# Nanobody substitutions against a DUF4258 protein

The target is a DUF4258 domain-containing protein from the Microgenomates group.

Target sequence: MKIILTKHVLKRLEERNIKGVWAKQCAKEPDFVFPAGDNKKAYLKDLGKNYLKVIIVEEGVNLVILTAYWFAKSRLKRYNPN

Starting nanobody binder, numbered sequentially: QVQLQESGGGLVQAGGSLRLSCAASGRTFSLKSMGWFRQAPGKEREFVATINLIGGSTYYTDSVKGRFTISRDNAKNTVYLQMNSLKPDDTAVYYCAAANIIILRSTSDELYNYWGQGTQVTVSS

The two are predicted to dock like this:
């Protein structure tokens, strides 16, 4: 399995205060996974105050990181209203 | 839309075994994960185990690891919890839960959409 994070994407993540190592850790060992439309998935990992949400395209054995966002834990309640 | 029914609870002596079952019915196509939680009197509900229905991976709370095994019957949307080497501290109401997302390592009950009514497990000394 290879995790692909280009310098172009990494620069945009750094503008959001997201380190490339965090995005790669989330892609490698997510805590849970949402569908994100078409052939994309959202991999999420609990980093303490927030989840890190990493948008992934799965291409064979490769995981391609497209982007990532901080995802507030309070937003999860709207997705699972229990 | 999805109903969960637990069975297999009861009274057992310490060191004994029980197997809990949870049958899912209704619109089960959307289910991606199933798991077990438990609640002892006066305590908060706590995570026990989860199974990813897509890939088959499992995750356990530390206090049950090596003693409990979560598994599934692909043909029937039924999940099992085999509980061995039971201790008085395992006494609780056990709830089956199911989710529309793939859960791998989270213990959060907020990820689960559907819940059973619970089955009592009592472990005597």
């Amino acid at each position: 399995m290879k995790i692909i994070l280009t310098k172009h994407v990494l620069k945009r993540l750094e503008e959001r205060n997201i380190k490339g190592v965090w995005a790669k850790q989330c892609a490698k060992e997510p805590d849970f996974v949402f569908p994100a439309g078409d052939n994309k998935k959202a991999y999420l990992k609990d980093l303490g105050k927030n989840y890190l949400k990493v948008i992934i395209v799965e291409e064979g054995v490769n995981l391609v990181i497209l982007t990532a966002y901080w995802f507030a834990k309070s937003r999860l309640k709207r997705y699972n209203p229990n | 839309q999805v109903q969960l029914q637990e069975s297999g609870g009861g009274l057992v002596q310490a060191g004994g075994s029980l197997r809990l079952s949870c049958a899912a019915s209704g619109r089960t196509f959307s289910l991606k994960s199933m798991g077990w939680f438990r609640q002892a009197p006066g305590k908060e509900r706590e995570f026990v185990a989860t199974i990813n229905l897509i890939g088959g991976s499992t995750y356990y709370t530390d206090s049950v690891k090596g003693r409990f095994t979560i598994s599934r019957d692909n043909a029937k949307n039924t999940v099992y919890l085999q509980m061995n080497s039971l201790k008085p501290d395992d006494t609780a109401v056990y709830y089956c839960a199911a989710a529309n997302i793939i859960i791998l390592r989270s213990t959060s009950d907020e990820l689960y959409n559907y819940w059973g009514q619970g089955t009592q497990v009592t472990v005597s000394s």

All structures and binding outcomes here are computed predictions, with no experiments behind them.

## 1. S106P/Y112S

Q: The binder's CDR3 residue Ser106 grazes target Asp31 and Phe32, while its Tyr112 makes no lasting contact. Would S106P/Y112S make predicted binding worse or better?

A: Much worse. No reliable binding pose emerges, so the starting design stays. Proline restricts the backbone and lacks an amide hydrogen, which may disturb the loop, though losing tyrosine could also matter.

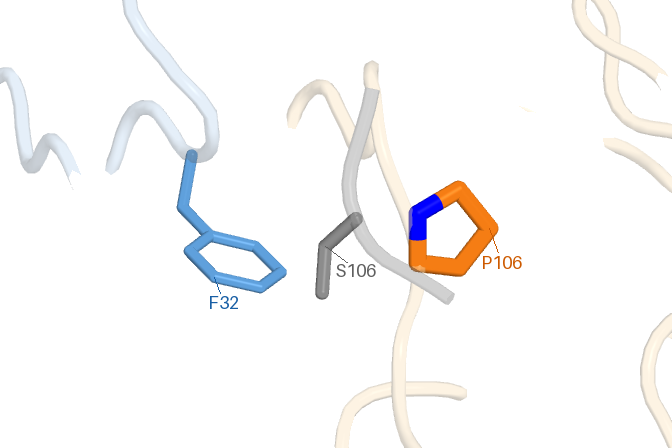
S106P near target Phe32, with the old side chain gray, the new one orange and target residues blue. Only one of the repeated predictions is pictured each time, with dashes for its possible hydrogen bonds; the text counts only contacts that most of the models share.

## 2. I101V/I103F

Q: In CDR3, binder Ile101 rests against target Phe32 and Phe34, and binder Ile103 brushes target Asp31 and Phe32. After I101V/I103F, how does modelled binding compare with the best design so far?

A: It is far weaker, with no convincing pose. Valine may cover the aromatic rings less well, or phenylalanine may crowd the loop.

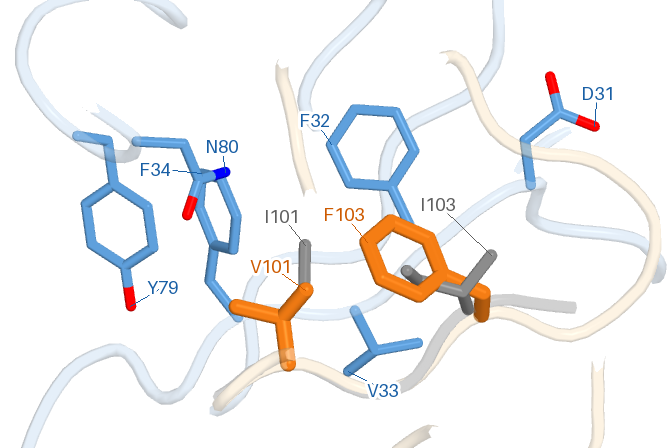
I101V/I103F overlaid on the earlier pose, near target Asp31, Phe32 and Phe34.

## 3. R105I/E110D

Q: Binder Arg105 lies against target Glu29, hydrogen-bonds backbone to backbone with target Asp31, and sits near the target's like-charged Lys45. Binder Glu110 skims target Asn80. Is R105I/E110D expected to increase affinity?

A: No, a large decrease is expected, and the pose becomes uncertain. Losing a positive charge beside acidic target residues may outweigh any relief from repulsion.

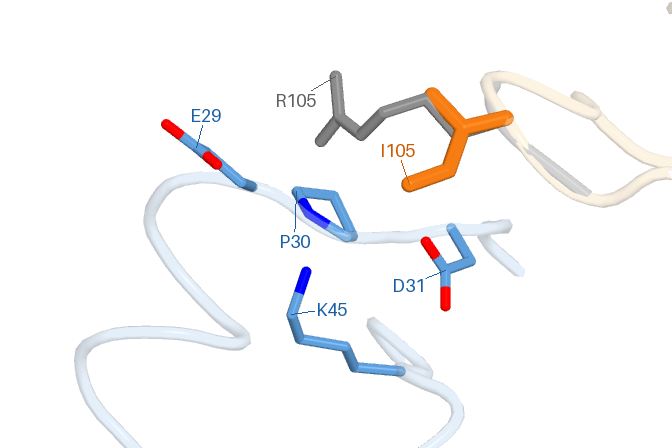
R105I overlaid on the earlier pose, near target Glu29, Asp31 and Lys45.

## 4. I102W/L104I

Q: Binder Ile102 and Leu104 form backbone hydrogen bonds with target Val33 and Asp31 respectively, and Leu104 also contacts target Pro30. What is the predicted binding consequence of I102W/L104I?

A: Improvement. Both bonds persist, and Trp102 spreads over target Val33, Phe34, Pro35 and Lys41. Ile104 adds packing against target Asp31, while binder Lys32 reaches target Pro35. The broad indole ring plausibly buries surface that isoleucine leaves exposed. Both substitutions carry forward.

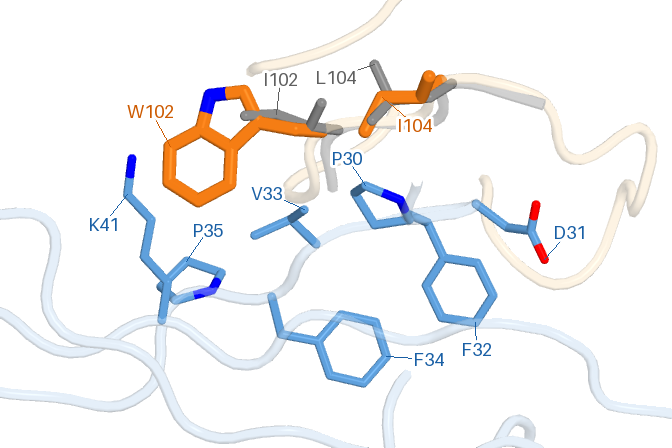
I102W/L104I beside target Pro30 to Pro35 and Lys41.

## 5. I54S/S108L

Q: Neither the binder's Ile54 in CDR2 nor its Ser108 in CDR3 keeps contact with the target. Does I54S/S108L leave predicted binding intact?

A: Yes, and it improves it, so both substitutions are kept. Ser54 stays clear, Leu108 only grazes target Tyr51 and Leu76, and binder Lys32 loses its contact with target Pro35. These contacts do not explain the gain.

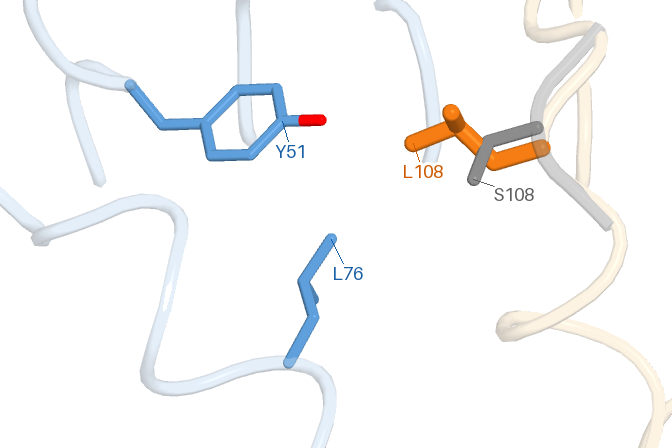
S108L near target Tyr51 and Leu76.

## 6. I101Y/W102V

Q: Binder Ile101 meets target Phe32 and Phe34, while binder Trp102 covers target Val33 to Pro35 and Lys41. Would I101Y/W102V worsen or improve modelled binding?

A: It worsens it greatly, leaving no dependable pose. Valine cannot span tryptophan's footprint, and tyrosine may fit poorly where isoleucine sits.

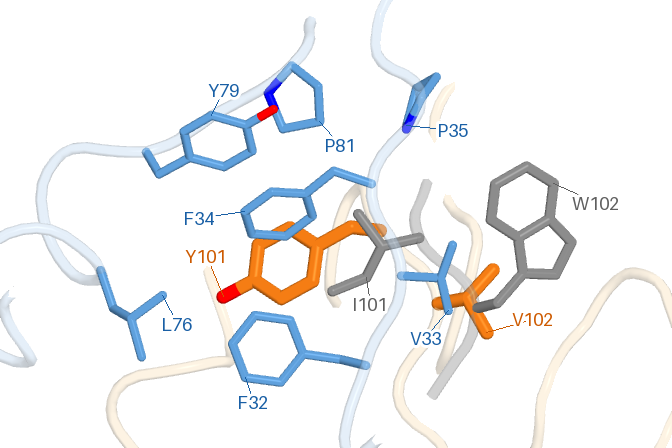
I101Y/W102V near target Phe32 to Pro35 and Tyr79.

## 7. W102I/I104L

Q: Binder Trp102 covers target Val33 to Pro35 and Lys41, and binder Ile104 now contacts target Pro30 to Phe32. How does W102I/I104L, restoring the original residues, compare with the best design so far?

A: It is predicted to bind far worse. The backbone bonds survive, but Ile102 loses tryptophan's packing and Leu104 rests only on target Pro30. Side-chain coverage appears to matter beyond backbone pairing.

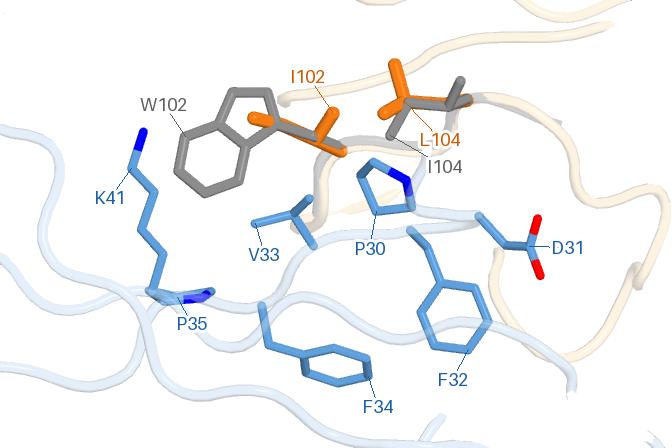
W102I/I104L beside target Pro30 to Pro35 and Lys41.

## 8. D109E/L111G

Q: In CDR3, binder Asp109 has no persistent contact, and binder Leu111 nestles against target Phe32 and Leu76. Should D109E/L111G raise predicted affinity?

A: No, a steep fall is expected. Glu109 stays clear, and Gly111 offers just a backbone hydrogen bond to target Asn80. Binder Ile103, Ile104 and Ser106 gain packing on target Phe32 or Val33, apparently too little to replace leucine's hydrophobic contact.

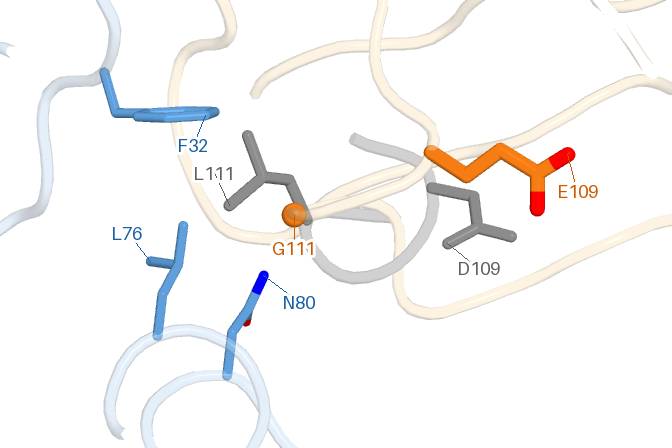
D109E/L111G with target Phe32, Leu76 and Asn80.

## 9. S106D/L111S

Q: Binder Ser106 lightly touches target Asp31 and Phe32, and binder Leu111 contacts target Phe32 and Leu76. What verdict describes the predicted effect of S106D/L111S on binding?

A: Decline. It is large, and no trustworthy pose remains. Aspartate may repel target Asp31, while small, polar serine seems a poor partner for the hydrophobic patch.

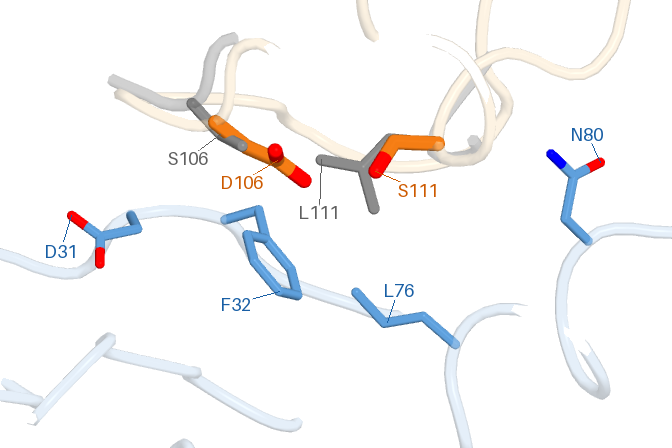
S106D/L111S overlaid on the earlier pose, near target Asp31, Phe32 and Leu76.

## 10. I103H/R105V

Q: Binder Ile103 brushes target Asp31 and Phe32. Binder Arg105, still near target Lys45, now forms a salt bridge with target Asp31 alongside their backbone bond. Does I103H/R105V preserve modelled binding?

A: No, it impairs it severely, and the pose is unresolved. Valine cannot form the salt bridge, a plausible cause, although histidine may contribute.

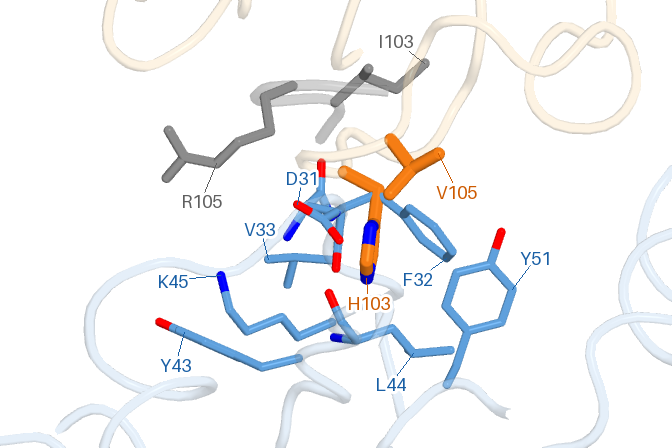
I103H/R105V overlaid on the earlier pose, near target Asp31, Phe32 and Lys45.

## 11. W102V/N113E

Q: Binder Trp102 lies across target Val33 to Pro35 and Lys41, while binder Asn113 in CDR3 skims target Asn80 and Pro81. Would W102V/N113E make predicted binding better or worse?

A: Much worse. Val102 retains only the backbone bond to target Val33, Glu113 contacts target Asn82, and binder Ile104 stops packing against target Asp31. As with isoleucine, a smaller residue at 102 probably leaves too much uncovered.

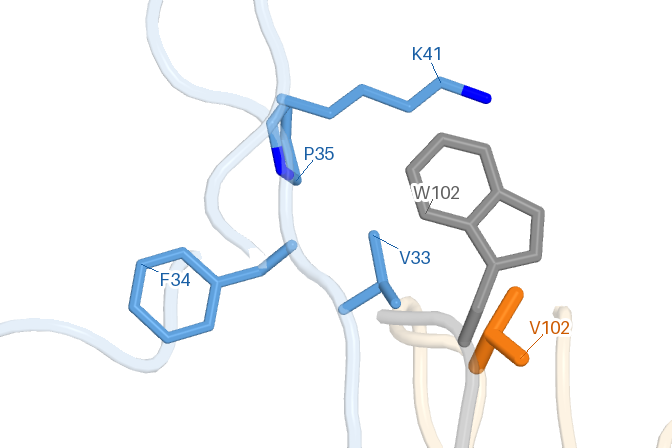
W102V beside target Val33 to Pro35 and Lys41.

## 12. I103R/S106T

Q: Binder Ile103 and Ser106 both make only glancing contact with target Asp31 and Phe32. How does I103R/S106T fare against the best design so far?

A: Its modelled binding is far poorer, without a credible pose. Such light contacts explain little, but either residue might help shape the loop.

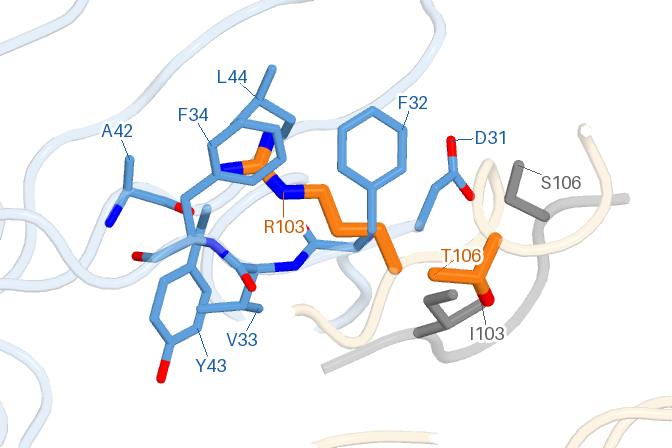
I103R/S106T overlaid on the earlier pose, near target Asp31 to Phe34.

## 13. I103K/I104L

Q: Binder Ile103 grazes target Asp31 and Phe32, while binder Ile104 lies along target Pro30 to Phe32 and bonds to the Asp31 backbone. Is I103K/I104L expected to strengthen binding?

A: No, a large loss is expected, with no settled pose. Leucine is accommodated in the starting design, which casts more suspicion on the charged lysine.

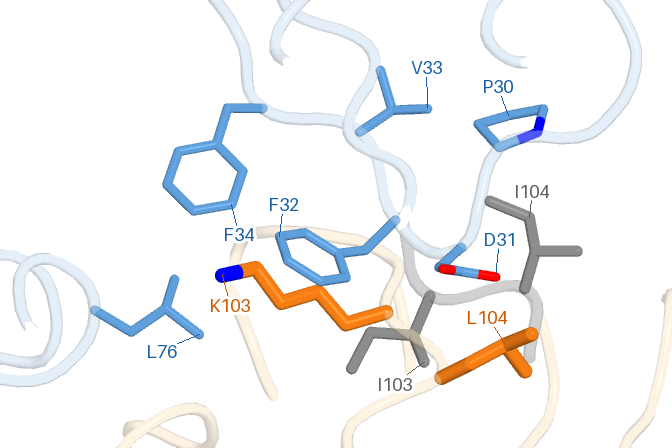
I103K/I104L overlaid on the earlier pose, near target Pro30 to Phe34.

## 14. N52R/N100Y

Q: Binder Asn52 in CDR2 has no stable contact, and binder Asn100 in CDR3 just reaches target Pro35. What does N52R/N100Y do to predicted binding?

A: Improvement. The gain is large, and both substitutions carry forward. Tyr100 lies against target Tyr79, Asn80 and Pro81 and hydrogen-bonds to target Asn82. Binder Ile104 and Ser106 gain packing on target Val33 and Phe32 respectively. Arg52 stays clear, so tyrosine, combining a ring with a polar tip, is the likelier contributor.

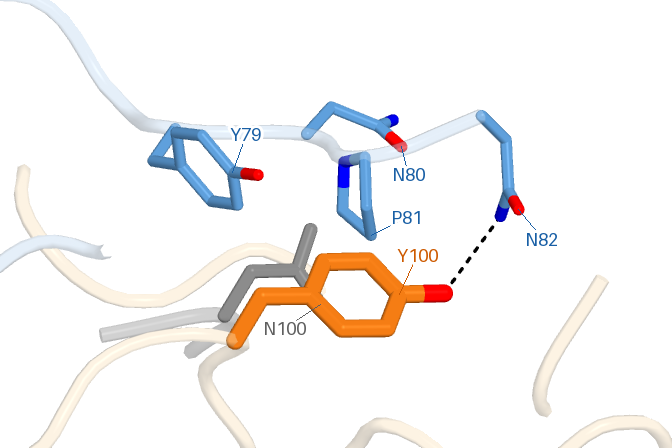
N100Y beside target Tyr79 to Asn82.

## 15. Y100Q/S106I

Q: Binder Tyr100 engages target Tyr79 to Asn82. Binder Ser106 now sits against target Asp31 and Phe32, with a backbone bond to Asp31. Does modelled binding survive Y100Q/S106I?

A: No, it suffers badly, and no clear pose is found. Glutamine lacks the ring, and isoleucine may be too bulky for serine's place.

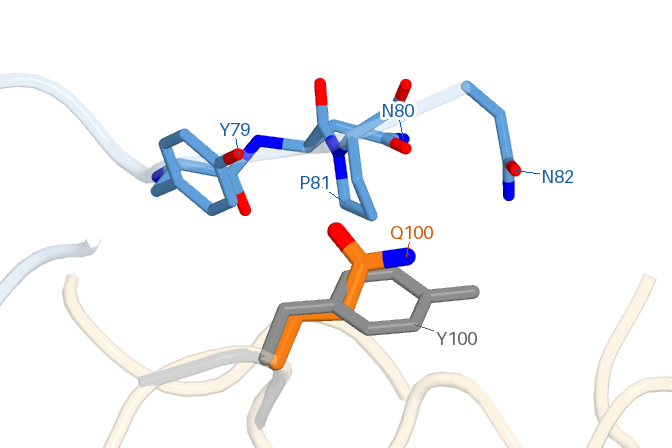
Y100Q overlaid on the earlier pose, beside target Tyr79 to Asn82.

## 16. Y100K/L111F

Q: Binder Tyr100 contacts target Tyr79 to Asn82, and binder Leu111 meets target Phe32 and Leu76. Would Y100K/L111F help or hurt predicted binding?

A: It hurts greatly. Lys100 hydrogen-bonds to target Asn80 and the Pro81 backbone and rests on Pro81, but misses Tyr79 and Asn82. Binder Arg105 gains bonds to the target's Glu29 and Pro30 backbone, while binder Ser106 and Asn113 lose contacts with target Phe32 and Tyr79 respectively. Phe111 keeps leucine's partners, suggesting that losing tyrosine is the main cost.

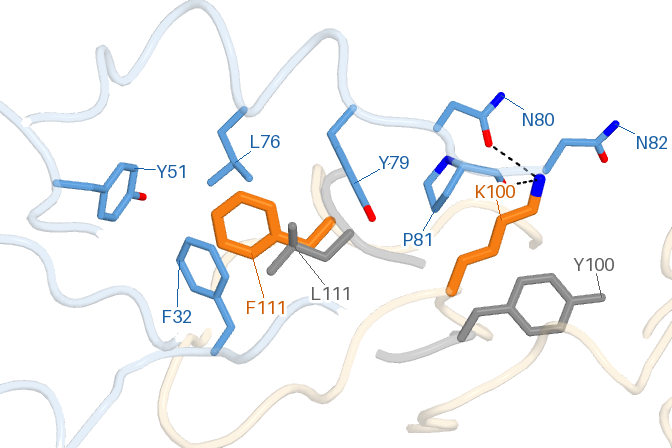
Y100K/L111F with target Phe32, Leu76 and Tyr79 to Asn82.

## 17. Y100K/L111T

Q: Again, binder Tyr100 spans target Tyr79 to Asn82, and binder Leu111 touches target Phe32 and Leu76. How does Y100K/L111T compare with the best design so far?

A: It is predicted to bind much worse. Lys100 repeats its contacts from the previous variant, and Thr111 reaches target Leu76 but not Phe32. The shared lysine is the likely culprit, perhaps compounded by threonine's shorter reach.

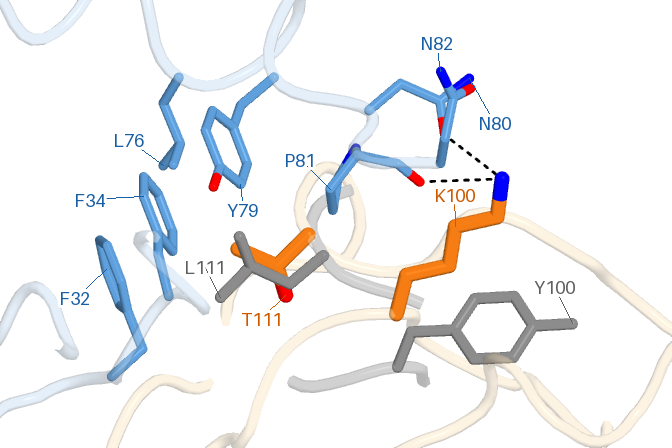
Y100K/L111T with target Phe32, Leu76 and Tyr79 to Asn82.

## What the predictions favor

The best design overall is variant 14, which carries N52R/I54S/N100Y/I102W/L104I/S108L. Its interface is modelled with confidence, and it is predicted to bind far better than the starting design.

Final sequence: QVQLQESGGGLVQAGGSLRLSCAASGRTFSLKSMGWFRQAPGKEREFVATIRLSGGSTYYTDSVKGRFTISRDNAKNTVYLQMNSLKPDDTAVYYCAAAYIWIIRSTLDELYNYWGQGTQVTVSS

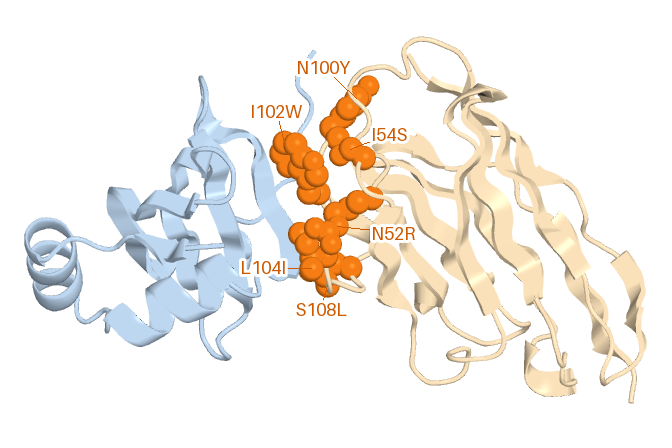
The final complex, with the target pale blue, the binder pale orange and changed side chains as orange spheres.

The predictions favor a CDR3 that pairs its backbone with target Asp31 and Val33, through binder positions 102 and 104 to 106, and covers the surrounding surface. Because substitutions come in pairs, individual preferences remain inferences.

Large aromatics suit two binder positions: Tyr100 against target Tyr79 to Asn82, and Trp102 over target Val33, Pro35 and Lys41. Hydrophobic Ile101, Ile104 and Leu111 on the binder surround target Phe32, also reaching target Phe34, Pro30 and Leu76 respectively. Binder Arg105 supplies a positive charge, finally paired with target Glu29. Small Ser106 fits beside target Asp31, and binder Asn113 bonds to the target's Tyr79 backbone.

The predictions argue against removing the rings at binder positions 100 and 102, shrinking Leu111 or making Arg105 hydrophobic. They also advise caution in replacing the binder's Ile101, Ile103 or Ser106, since every variant that does so loses a reliable pose.